Student: The target is a hemerythrin domain-containing protein from the Bacteroidota/Chlorobiota group. Its site is mostly helical, bordered by loops from both ends of the chain, and the binder is a 66-residue minibinder.

The target sequence is: MPIKRNPAIVRFSRDHHFGLLLVWKIREGFRRSIEAERISLYVTKFFENELVPHFRDEEENLFTRLPEDDKMRLQAENDHKKLNELIEHLMKNGNDEIMLSEFADLLEKHIRFEERELFNFIQESLTAAELAEIESAHAPVKCSTDSEWKDIFWN

The starting binder is: NPGLIRLKQDIAATHNQDFTKEDDILRARVSMYNKLNALTITKAEKEEAEEMLFEVADKHLFPFIQ

How do they meet?

Tutor: Binder helices 2 and 3 lie against a stretch running through target H17, L20, L21 and W24, with target R14, R112 and R116 supplying positive charge. All structures and outcomes here are computed, not measured. Each mutant is compared with the reference, the best design so far.

Student: Is the V30F/A57V mutant worse at binding the target than the starting design?

Tutor: Yes, it is predicted to be far worse. In the reference, binder V30 on helix 2 rests against target W24, and binder A57 on helix 3 against target H17. The mutant cannot be placed reliably on the target. Added bulk may be responsible, but this pair cannot show which replacement matters.

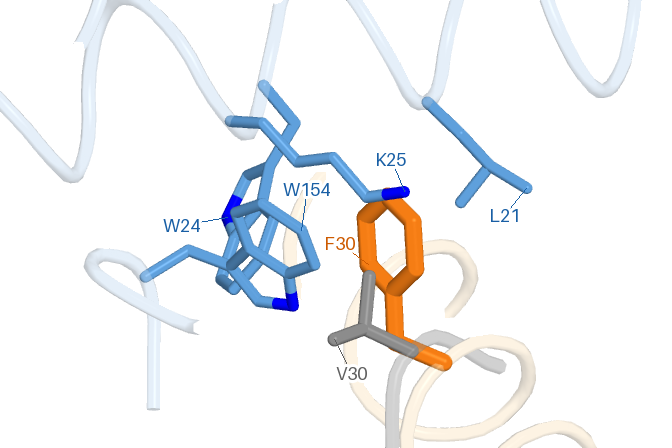
V30F near target L21, W24, K25 and W154, with the old side chain gray, the new one orange and target residues blue. Here and below, any dashes link polar atoms that lie close in one sampled model; the discussion ignores those that don't recur across predictions.

Student: Does N34T/D58E reduce the binder's affinity?

Tutor: No, predicted affinity increases, and this becomes the reference. Binder N34 only grazes target I152, W154 and N155, whereas T34 hydrogen-bonds to W154. Binder E58 keeps the salt bridge D58 makes with target R14, but loses its hydrogen bond to target H17. The new link to the target's loop may explain the gain, though neither replacement is tested alone.

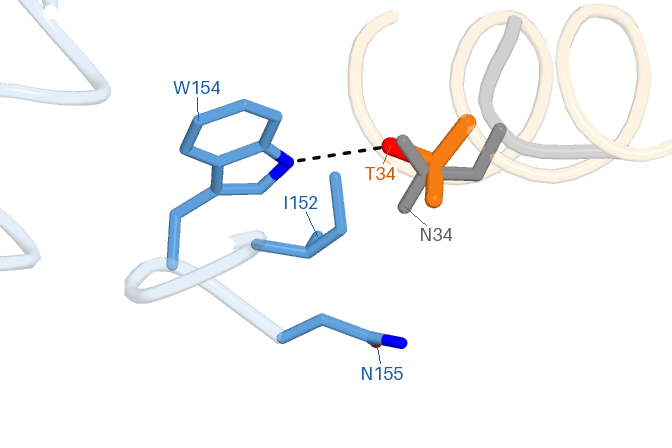
N34T beside target I152, W154 and N155.

Student: Does D23R make this a weaker binder?

Tutor: Yes, weaker in the prediction, so D23 stays. On binder helix 2, it hydrogen-bonds to target W24, which arginine hardly reaches. Aspartate can accept a hydrogen bond from the tryptophan ring's NH and an arginine side chain cannot, which probably accounts for the loss.

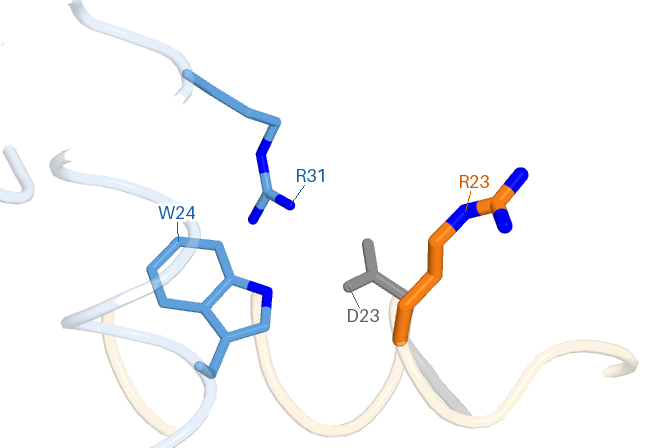
D23R with target W24 and R31.

Student: Is the V30L mutant worse at binding than the reference?

Tutor: Yes, it is computed to be far worse. Binder V30 nestles among target L21, W24, K25 and W154. Leucine keeps all but L21, while binder D23 loses its hydrogen bond to W24 and binder Y33 loses contact with L21. Leucine is hydrophobic too, so its extra length seems to be what disturbs the neighbors.

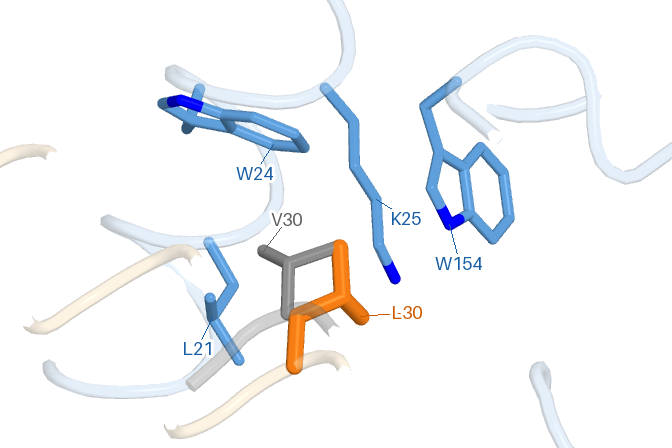
V30L among target L21, W24, K25 and W154.

Student: Does E51F lower affinity for the target?

Tutor: Yes, modelled affinity decreases. Binder E51, on helix 3, forms a salt bridge with target R14. Phenylalanine has no charge to offer that arginine and finds no lasting contact instead, suggesting that the charge pair is worth keeping.

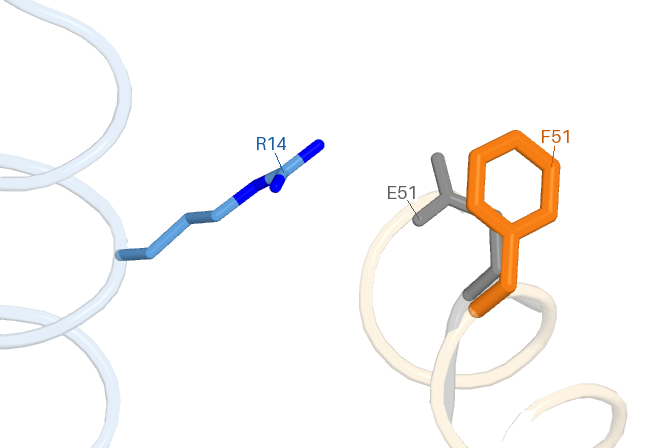
E51F next to target R14.

Student: Does F64E weaken binding?

Tutor: Yes, binding is expected to be weaker. Binder F64, near the end of helix 3, hydrogen-bonds through its backbone to target R116. Glutamate makes a salt bridge with R116 and a backbone hydrogen bond with target I3. However, binder I65 loses both its backbone bond to R116 and its contact with target L20, which may outweigh those gains.

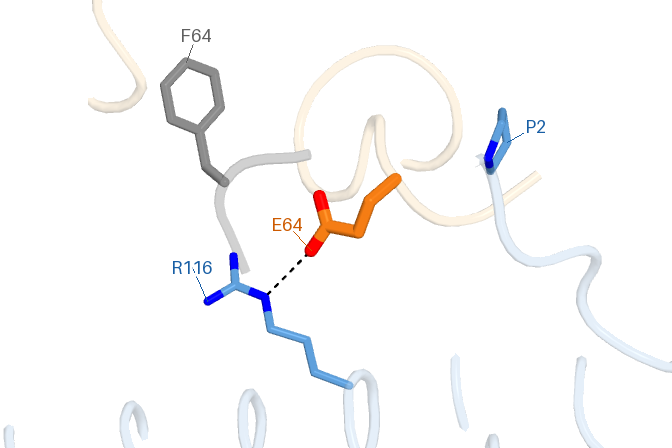
F64E with target P2 and R116, the old binder laid onto the new pose.

Student: Is the F54Y mutant a worse binder than the reference?

Tutor: No, it is predicted to be about equivalent, and F54 stays. This ring on binder helix 3 lies against target R14 and F18, while tyrosine lies against R14 and H17. The added hydroxyl gains no hydrogen bond to the target, and binder E58 loses its salt bridge with R14. Either aromatic ring seems acceptable.

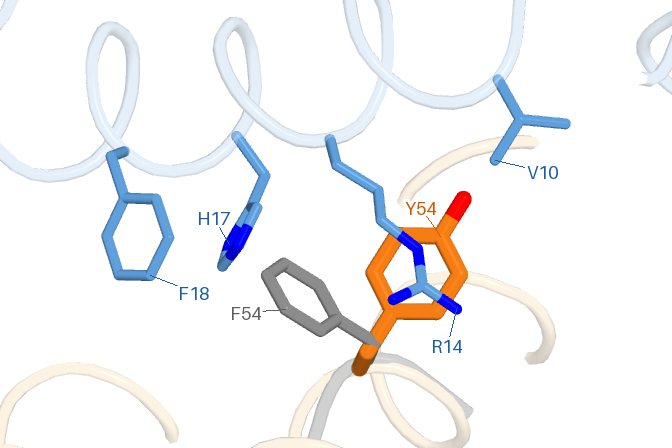
F54Y among target V10, R14, H17 and F18.

Student: Does R27L reduce the binder's affinity?

Tutor: Yes, predicted affinity falls sharply. Binder R27, on helix 2, leans on target W24 and sits near the likewise positive target R31. Leucine removes that charge conflict and still touches W24. Yet binder D23 loses its bond to W24, and binder L26 and V30 lose contact with target L20 and K25, respectively. The arginine may help seat this part of the helix.

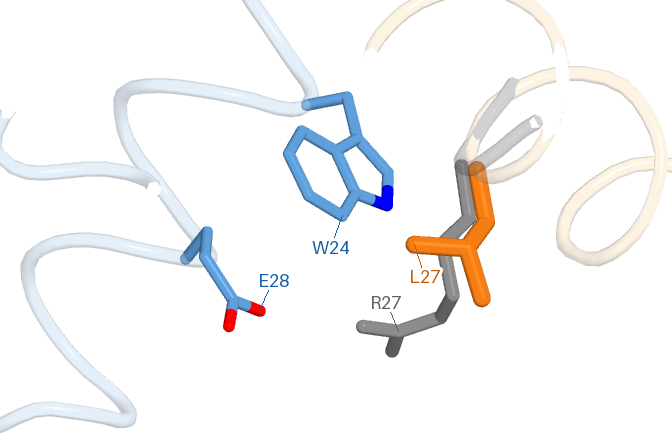
R27L beside target W24 and E28.

Student: Does V30W make the binder weaker?

Tutor: Yes, far weaker by prediction. Where binder V30 fits against target L21, W24, K25 and W154, tryptophan leaves no trustworthy bound arrangement. Together with leucine and the phenylalanine-containing mutant, this suggests too little room for a larger side chain.

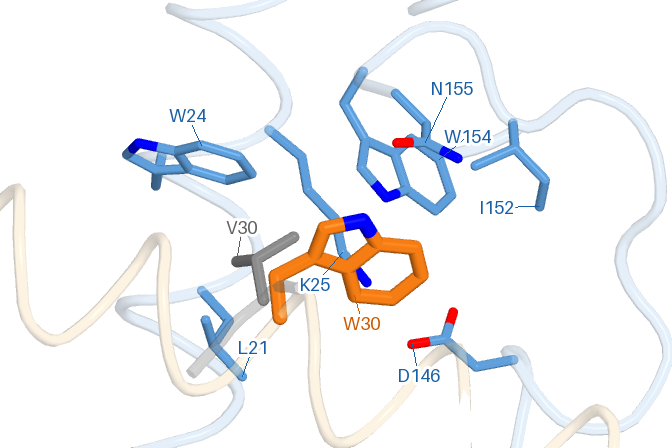
V30W with target L21, W24, K25, D146, I152, W154 and N155.

Student: Is the L61F mutant worse at binding the target?

Tutor: No, it is predicted to be better, and L61F joins N34T/D58E in the reference. Binder L61, on helix 3, only brushes target H17 and L20, whereas phenylalanine settles against both. The larger, flat ring probably fills space that leucine leaves open. Next door, binder F62 moves from target H17 to I3 and R5.

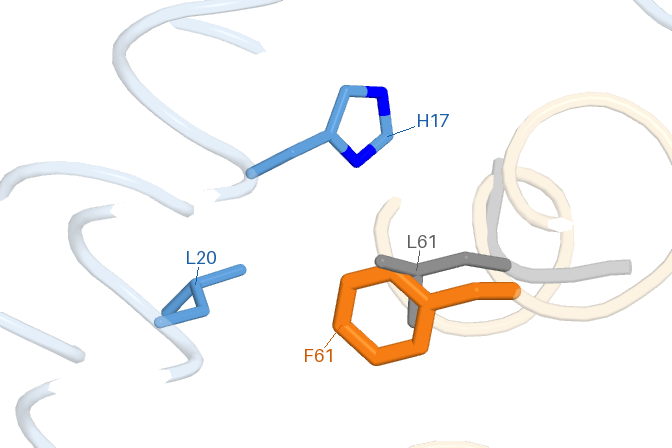
L61F beside target H17 and L20.

Student: Does K59I/I65M cost the binder any affinity?

Tutor: No, computed affinity seems steady, and neither replacement is kept. On binder helix 3, K59 scarcely meets target P2, and isoleucine has no consistent partner. Binder M65 preserves the backbone bond to target R116 and the contact with E115, trading target L20 for packing against R112 and R116. A backbone bond can survive a change of side chain, which may explain the tolerance.

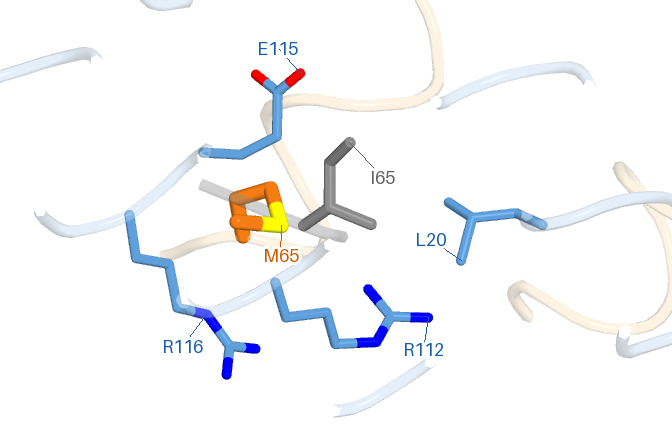
I65M among target L20, R112, E115 and R116.

Student: Does F62S make this a weaker binder?

Tutor: No, predicted binding is essentially unchanged, so F62 stays. The binder's ring rests on target I3 and R5, while serine hydrogen-bonds to target H17 instead. The polar contact may compensate for lost packing, or this position may simply contribute little.

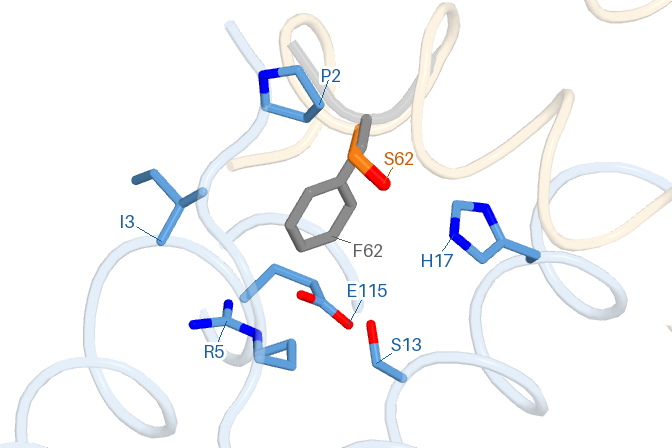
F62S with target P2, I3, R5, S13, H17 and E115.

Student: Is the R29L mutant worse at binding than the reference?

Tutor: No, it is modelled as better, and R29L is carried forward. Both side chains reach from binder helix 2 to target L21, but leucine plausibly suits that nonpolar partner better than charged arginine does. Binder Y33 also gains packing and a hydrogen bond with target H17, so some of the benefit may be indirect.

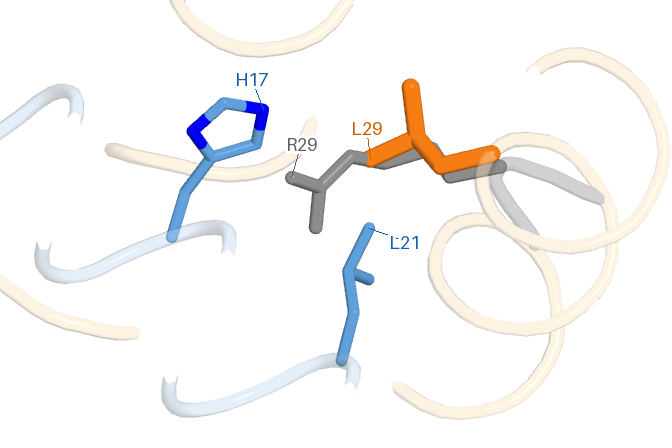
R29L near target H17 and L21.

Student: Does D23N reduce affinity?

Tutor: No, predicted affinity holds about level, and the reference keeps D23. Asparagine preserves the hydrogen bond to target W24. Set beside D23R, this suggests that accepting that bond matters more here than carrying a negative charge.

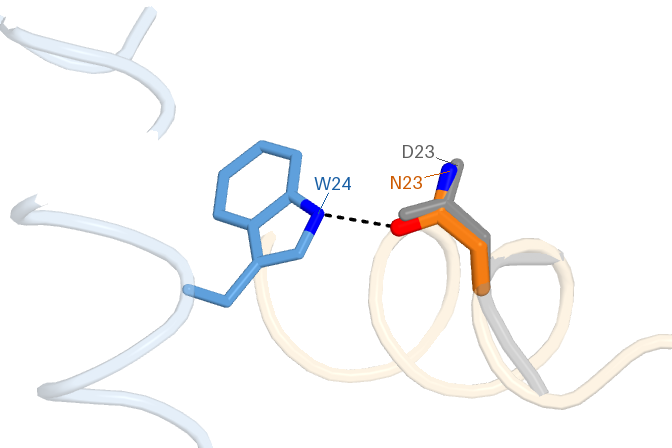
D23N next to target W24.

Student: Does T34Y/F64Q weaken the binder?

Tutor: Yes, it is predicted to be much weaker, and it shifts on the target. Binder T34's hydrogen bond to target W154 gives way to a glancing contact between Y34 and target N155. Binder Q64 touches target I3 but lacks F64's backbone bond to R116. Binder F61 also leaves target H17, and new salt bridges from helix 2 apparently fail to compensate. The damage cannot be assigned to either replacement alone.

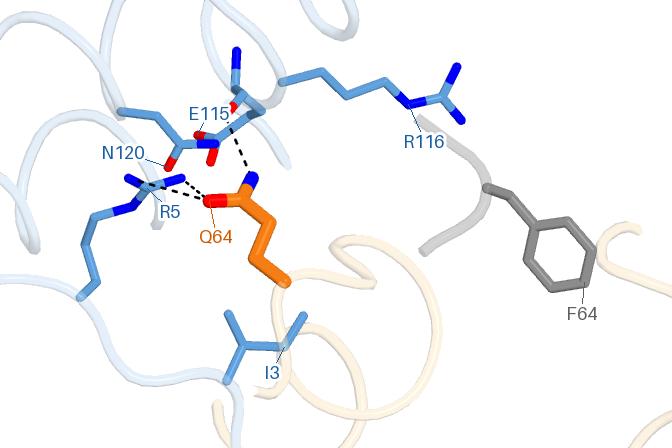
F64Q with target I3, R5, E115, R116 and N120, the old binder laid onto the new pose.

Student: Is the V30S mutant worse at binding than the reference?

Tutor: No, it is predicted to be roughly equivalent, and V30 stays. Of valine's target partners, serine retains only W24. Meanwhile, binder D23 and R27 form salt bridges with target R31 and E28, respectively, perhaps offsetting the lost packing. Small size thus seems more important here than hydrophobicity.

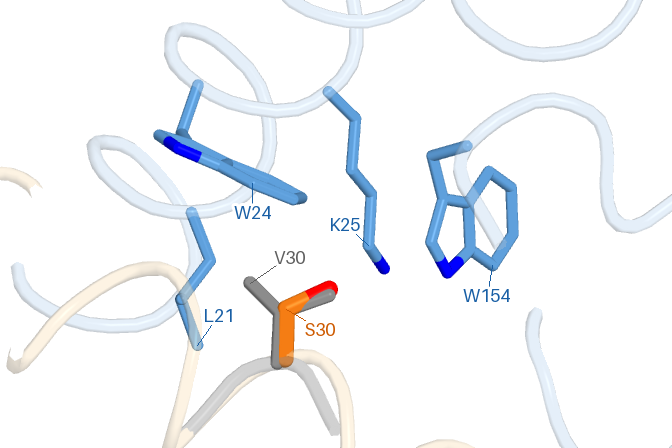
V30S among target L21, W24, K25 and W154.

Student: Which design comes out best overall?

Tutor: The one carrying R29L/N34T/D58E/L61F. It is predicted to bind far better than the start, and its interface is modelled with confidence.

Its sequence is: NPGLIRLKQDIAATHNQDFTKEDDILRALVSMYTKLNALTITKAEKEEAEEMLFEVAEKHFFPFIQ

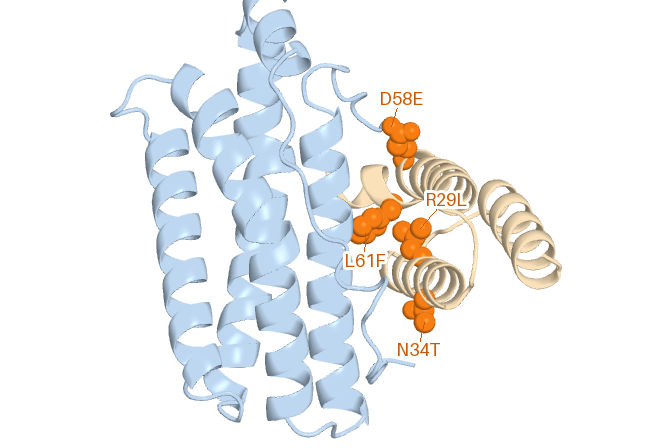
The whole final complex, with the target pale blue, the binder pale orange and the side chains of R29L/N34T/D58E/L61F as orange spheres.

Student: What does this target want from a binder?

Tutor: On binder helix 2, the predictions favor a hydrogen-bond acceptor at 23 and arginine at 27, both facing target W24, leucine at 29 against target L21, and a small residue at 30. Binder Y33 bonds to target H17 and binder T34 to target W154, although Y33 is never varied and T34 is favored only in company with E58.

On helix 3, they favor glutamate at 51 for target R14, an aromatic ring at 54, phenylalanine at 61 against target H17 and L20, and intact backbone bonds from 64 and 65 to target R116. The side chains at binder positions 59, 62 and 65 appear more forgiving.

They argue against extra bulk at 30, arginine at 23, leucine at 27, phenylalanine at 51 and glutamate at 64. Adding a salt bridge or removing a charge conflict can still lower predicted affinity when neighboring residues lose their contacts.